Biochemist: The target is a thioredoxin-like fold domain-containing protein from Sulfurimonas: MKKIILFITLLFFSSSLSAIEEIKSMSQLKEHKLILLAFEKNGCPWCVRYKNVLNSESIKKYQTDVKFFKAQKWSEVFKKFTKKFDKKIVIYPMTYIIELDQNNESKIVHEIYGYQTVEYLEDLFTNELLLK

The starting design is a 67-residue minibinder: NPFSNLEPINREEFIIAVKSLVAEAEELERRGELTEETAEDRMIELRAYENNYRRHKILVRKGLIPQ

A model of the two together, with the target as the first chain:
Amino acid sequence: MKKIILFITLLFFSSSLSAIEEIKSMSQLKEHKLILLAFEKNGCPWCVRYKNVLNSESIKKYQTDVKFFKAQKWSEVFKKFTKKFDKKIVIYPMTYIIELDQNNESKIVHEIYGYQTVEYLEDLFTNELLLK
Amino acid sequence: NPFSNLEPINREEFIIAVKSLVAEAEELERRGELTEETAEDRMIELRAYENNYRRHKILVRKGLIPQ
Repeated sequence: MKKIILFITLLFFSSSLSAIEEIKSMSQLKEHKLILLAFEKNGCPWCVRYKNVLNSESIKKYQTDVKFFKAQKWSEVFKKFTKKFDKKIVIYPMTYIIELDQNNESKIVHEIYGYQTVEYLEDLFTNELLLK
Repeated sequence: NPFSNLEPINREEFIIAVKSLVAEAEELERRGELTEETAEDRMIELRAYENNYRRHKILVRKGLIPQ
């Protein structure tokens, strides 16, 4: 009985080995030139599917060029971000692509509403954000 | 239209999403933050869940996706 309960507890904690870092403060937006910030909430079915897309091998490889962050609805960053950029987030997940400009100021350059496929994100990264 | 990129959700996902909306409304009420605006936001989100659950049921009926 106790070993089974401990095993279930360990499996629950182990299932949180997502590669996507939770952003803790607005200052982290200035630590990276290009950011994908995904807002999520509890009970959101599209959020679960979207995390699987972001962690897929096809999309995960772009983390060398784009920092992936997540943030929960009602977190400190959620409140400060939505106020700073005058955004209202109703449908989850909600993704912002954020760039630092020449003055080291964060700018939203793309808004991505809801769940998106591997194909959509690959096109965005290769044909709009990471042009050479 | 922000809802055009959403995917169908199954019955279990729909039930979980609706329970989460109720829990959020209860928390907002407890904080004194359940306003006309925050209630409308709930309704918009609920409508999205309902629409995409309906889409799921249609696709299942047509045999295009599993239940």

How does it sit on the target?

Structural biologist: Its opening loop lies along target W46, I91, Y113 and Y115. Helix 1 runs past target N42, G43 and P45, while helix 2 meets target P45, W46 and V90. Acidic residues on both helices pair with target K41, R49, K73 and K88. These structures are computed, and every gain, loss or neutral effect is likewise an estimate rather than a measurement. Each mutant is compared with its parent, the best design up to that point.

Biochemist: What happens with E7→I in the binder's loop and Y49→L in helix 2?

Structural biologist: The pair is disfavored by the calculation. In the parent, E7 rests against target Y115 and hydrogen-bonds through its backbone to target W46, while Y49 covers target P45 and W46. The mutant cannot be placed reliably on the target. Losing the aromatic ring may matter, but the two changes cannot be separated.

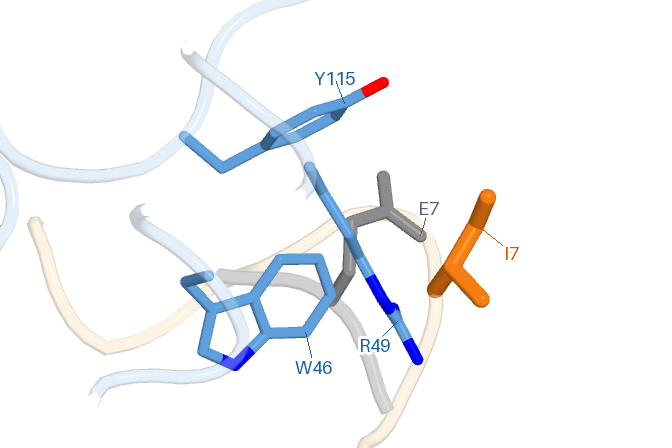
E7→I with target W46, R49 and Y115, showing the old side chain in gray, the new one in orange and target residues in blue. Only one of the repeated predictions is pictured each time, with dashes for its possible hydrogen bonds; a bond that most other predictions lack is treated as absent in the text.

Biochemist: And E13→M, in helix 1?

Structural biologist: Predicted binding is weaker. E13 lies against target P45 and forms a salt bridge with target R49. Methionine cannot supply that charge pair, a plausible cause, although the mutant's position is too uncertain to describe new contacts.

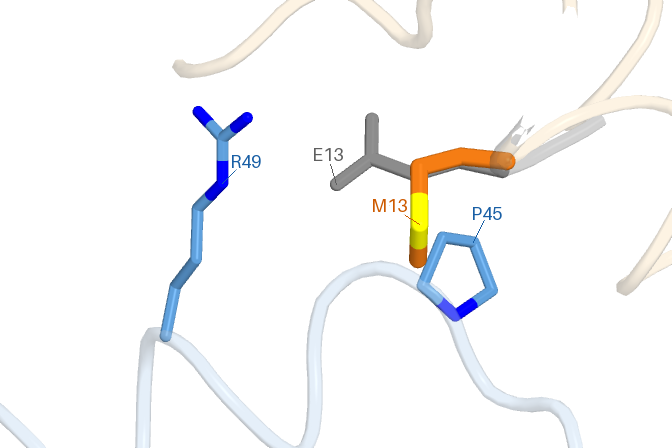
E13→M with target P45 and R49.

Biochemist: What about E7→P in the loop?

Structural biologist: Predicted binding is much stronger, and this becomes the parent. P7 keeps the backbone hydrogen bond to target W46 and the contact with target Y115, and now also packs against that tryptophan. Its nonpolar ring probably suits these aromatic neighbors better than glutamate, and may stiffen the loop in a useful shape.

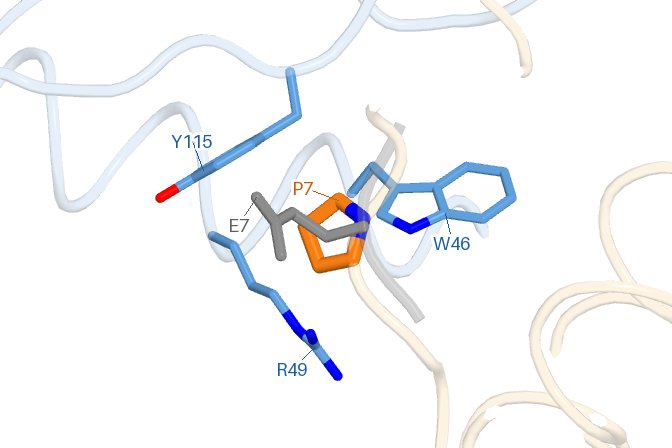
E7→P with target W46, R49 and Y115.

Biochemist: How does R42→L in helix 2 fare?

Structural biologist: It is strongly favored by the calculation and joins P7 in the parent. R42 has no consistent partner on the target, and L42 only grazes target K73, while binder T38 gains contact with target W74. That seems little for so large an effect. Removing a positive charge near the target's lysines may also relieve repulsion.

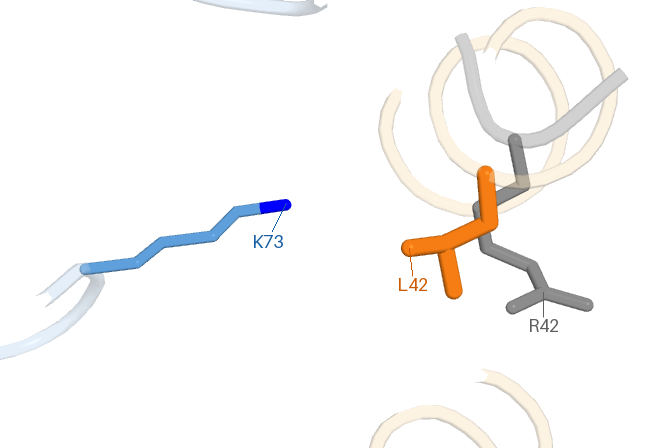
R42→L with target K73.

Biochemist: Suppose helix 2 takes E37→D and N52→A together.

Structural biologist: They are predicted to be tolerated, with no real gain, so the parent stays. The shorter D37 still pairs with target K88, and alanine lies against target W46 as asparagine does. Binder T38 loses target W74 at no evident cost.

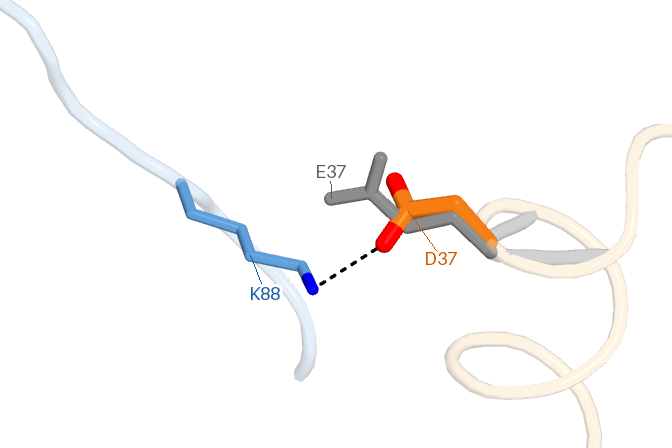
E37→D with target K88.

Biochemist: What does A48→M do in the same helix?

Structural biologist: It is predicted to be damaging. Either residue touches target W46, but with methionine, binder I44 and E45 lose their contacts with target V90 and I91. The longer side chain may prop the helix away from that loop.

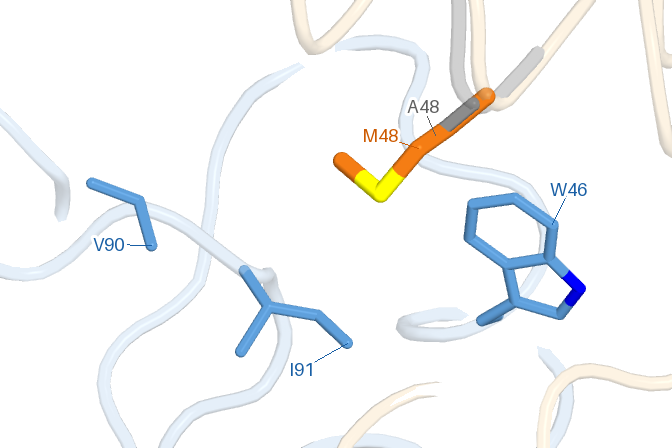
A48→M with target W46, V90 and I91.

Biochemist: And E45→W, a turn earlier?

Structural biologist: The calculation disfavors it. E45 touches target K41 and I91 and forms a salt bridge with the lysine. Tryptophan additionally reaches target W46 and Y92, but gives up the charge pair. Other contacts rearrange, with binder S20 losing its hydrogen bond to target N42. The wider surface apparently does not repay those losses.

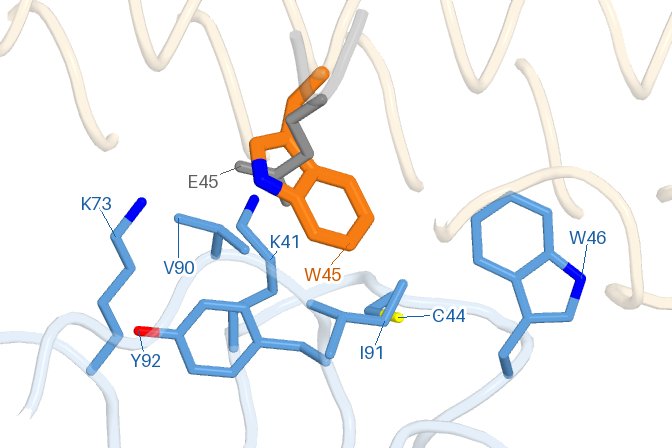
E45→W with target K41, W46, I91 and Y92.

Biochemist: What about E37→D by itself?

Structural biologist: Predicted binding is essentially unchanged, and the parent is kept. Here D37 has no lasting contact in place of the salt bridge to target K88, which suggests that this bridge is dispensable. Binder T38 and E45 also part from target W74 and I91 without a clear penalty.

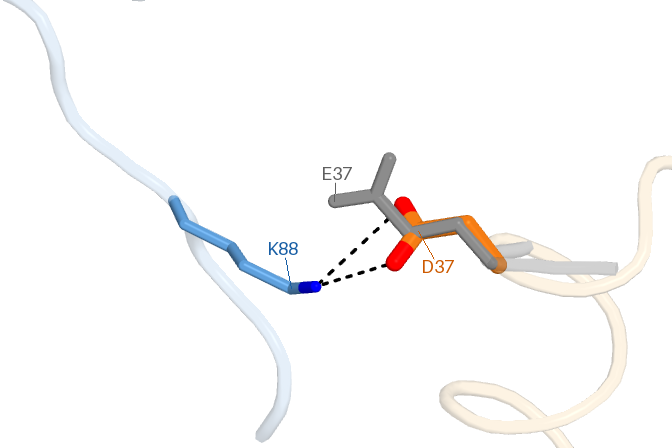
E37→D with target K88.

Biochemist: How does E45→N compare with the parent?

Structural biologist: Its predicted binding is weaker. Asparagine hydrogen-bonds to the backbone of target V90, but loses the contacts with target K41 and I91. Both this small neutral residue and the large tryptophan forfeit the salt bridge, so the negative charge is probably what counts.

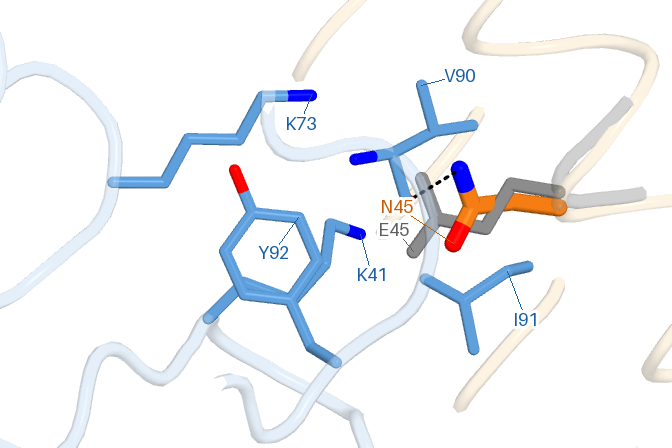
E45→N with target K41, V90 and I91.

Biochemist: Back in the binder's loop, what comes of L6→I?

Structural biologist: That change is predicted to be damaging. Leucine spans target W46 and I91, whereas isoleucine reaches only the tryptophan. Binder E45 also shifts from target I91 toward K73 and Y92. The two side chains are similarly hydrophobic, so branching closer to the backbone seems to be the poorer fit.

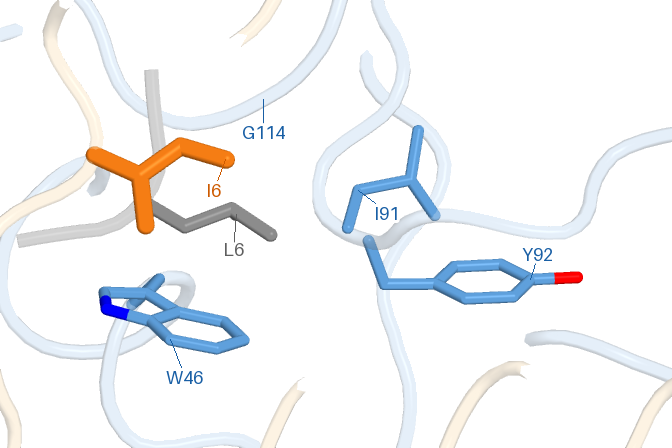
L6→I with target W46, I91 and Y92.

Biochemist: What about N5→H in the loop with A17→L in helix 1?

Structural biologist: Predicted binding is much weaker. H5 retains a hydrogen bond to target Q116, trading a backbone bond with target Y115 for contacts with target Y113. L17 touches target P45, as alanine does. However, binder P2, P8 and I9 lose their respective contacts with target Y113, R49 and P45. Either change could be displacing the loop.

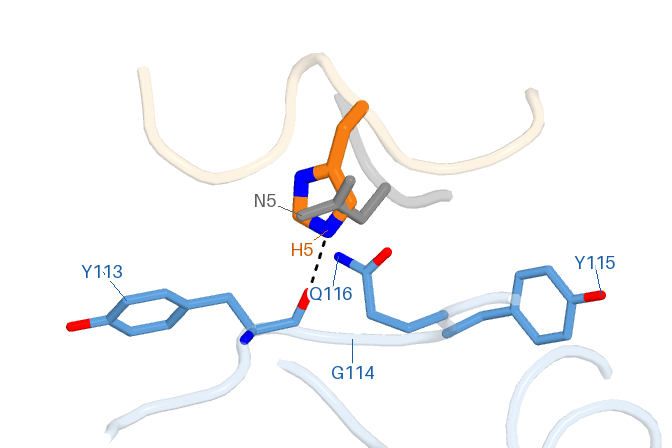
N5→H with target Y113, Y115 and Q116.

Biochemist: And N52→A alone?

Structural biologist: It is neutral in the calculation, so the parent stands. Alanine preserves the contact with target W46, though binder T38 leaves target W74. The asparagine's amide appears to add little.

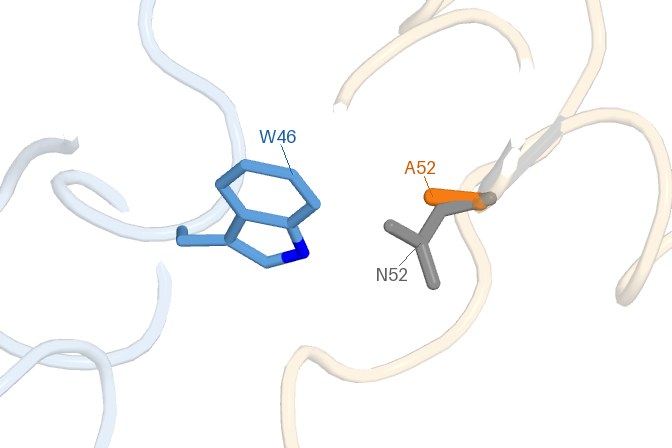
N52→A with target W46.

Biochemist: What does the charge reversal D41→K do in helix 2?

Structural biologist: It is predicted to be tolerated, without displacing the parent. The new lysine still rests on target V90 but loses the salt bridge to target K88, while binder N5 gains packing against target Q116. Charge pairs exposed to water often contribute little, which may be the case here.

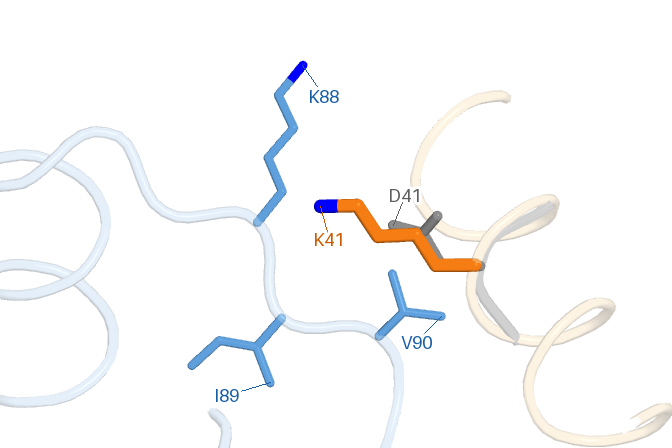
D41→K with target K88, I89 and V90.

Biochemist: How about S20→T in helix 1 with N52→S in helix 2?

Structural biologist: This mutant is disfavored by the calculation. T20 presses against target N42 and G43, but lacks serine's hydrogen bond to the N42 backbone. Binder S52 still touches target W46. Since position 52 accepts alanine, the lost bond is the likelier cause, though neither change is examined alone.

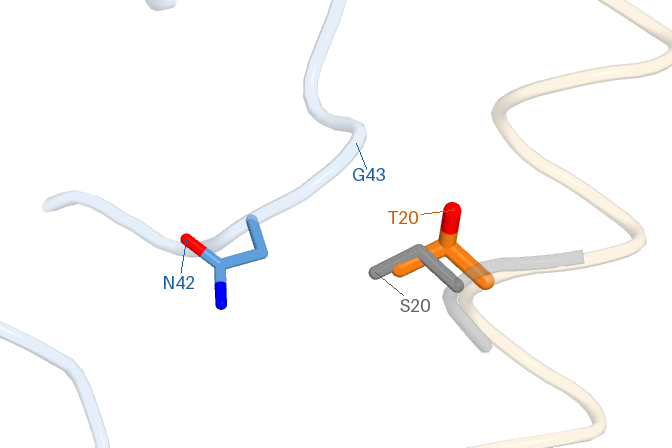
S20→T with target N42 and G43.

Biochemist: And I9→G in the loop?

Structural biologist: It is predicted to be severely damaging. Isoleucine covers target P45 and W46, while glycine scarcely reaches the tryptophan. Contacts shift as far away as binder E37, which loses its bridge to target K88. Glycine probably leaves a hydrophobic gap and loosens the loop.

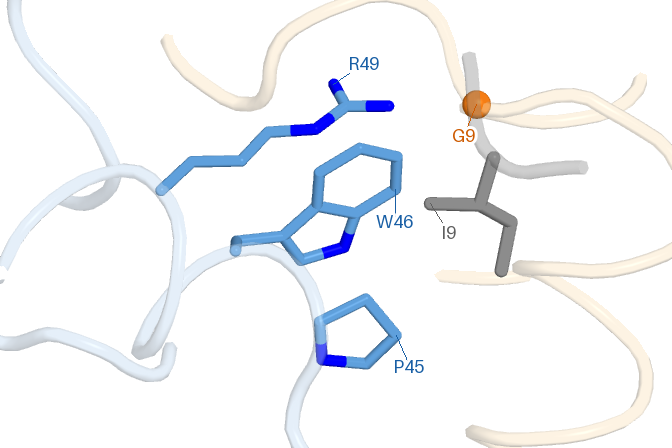
I9→G with target P45, W46 and R49.

Biochemist: What happens when L21→I in helix 1 accompanies N52→A?

Structural biologist: The combination is predicted to be advantageous, and both changes enter the parent. L21 makes no consistent target contact, I21 just brushes target K41, and A52 stays against target W46. Binder S20 gains contact with target G43, while binder I9 loses target P45. Because N52→A alone is neutral, the gain points to I21 or to the pairing, but the contacts do not clearly explain it.

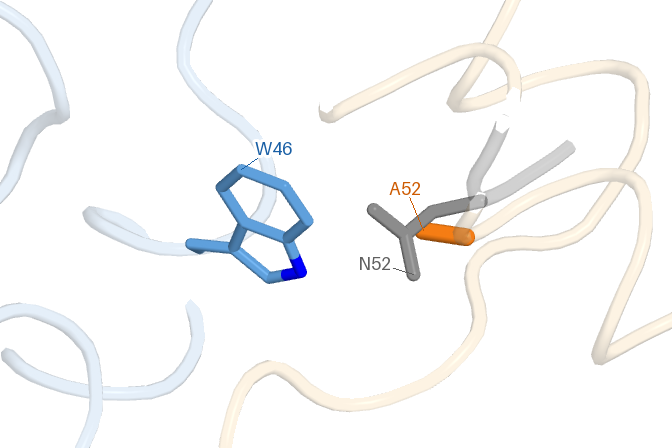
N52→A with target W46.

Biochemist: What about P2→V in the loop with A17→H in helix 1?

Structural biologist: The calculation strongly disfavors them. Valine keeps proline's contact with target Y113, and histidine reaches target C44 as well as P45. But binder P8 loses its backbone hydrogen bond to target R49, and binder E37 leaves target K88. Both mutants that enlarge A17 lose that P8 bond, suggesting crowding, although each carries a second change.

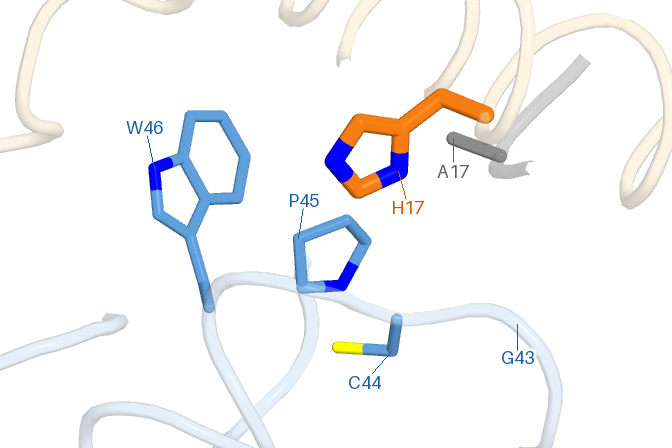
A17→H with target G43, C44, P45 and W46.

Biochemist: And K19→R in helix 1 with E37→D in helix 2?

Structural biologist: Predicted binding is about the same, so neither is carried forward. Neither lysine nor arginine at position 19 engages the target steadily. D37 keeps the salt bridge to target K88, though without glutamate's packing. Both changes conserve charge, which fits the neutral result.

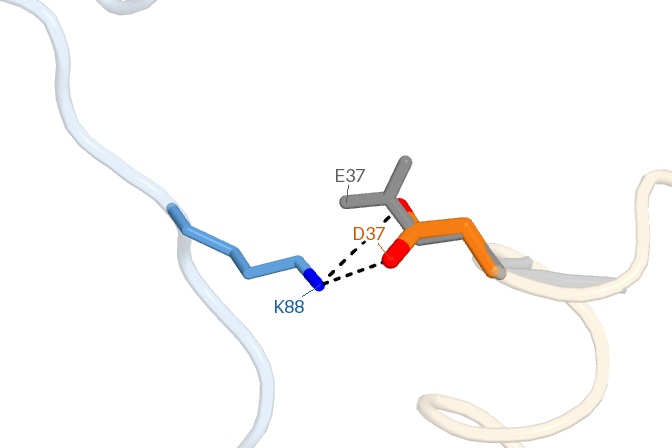
E37→D with target K88.

Biochemist: Which design ranks highest overall?

Structural biologist: The one carrying E7→P, L21→I, R42→L and N52→A, with a confidently modelled interface and much stronger predicted binding than the start: NPFSNLPPINREEFIIAVKSIVAEAEELERRGELTEETAEDLMIELRAYENAYRRHKILVRKGLIPQ

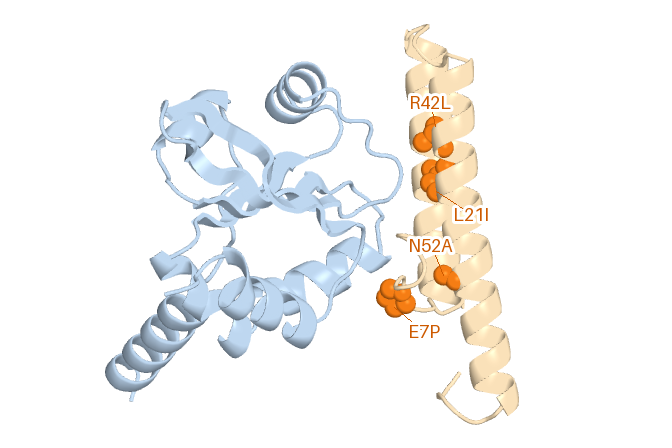
The whole final complex, with the target in pale blue, the binder in pale orange and side chains that differ from the start as orange spheres.

Biochemist: So what does this target want from a binder?

Structural biologist: The predictions favor a closely fitted, largely nonpolar cover over target P45, W46 and I91. In the binder's loop, that means leucine at 6, proline at 7 and isoleucine at 9, with backbone hydrogen bonds to target W46 and R49. The helices complete the cover with Y49 and small residues at 48 and probably 17, while alanine suffices at 52.

Around that patch, they favor binder glutamates at 13 and 45 facing target R49 and K41, and probably serine at 20 for its hydrogen bond. Binder E24 also pairs with target K41 and K73, though no mutant probes it. Near those lysines, leucine is preferred to arginine at binder position 42, and isoleucine appears useful at 21. The salt bridges from binder positions 37 and 41 to target K88 each seem optional.

The calculations argue against neutralizing binder E13 or E45, reshaping L6, stripping away the I9 side chain, or adding bulk where the helices sit close to the target, even when the larger residue touches more of it.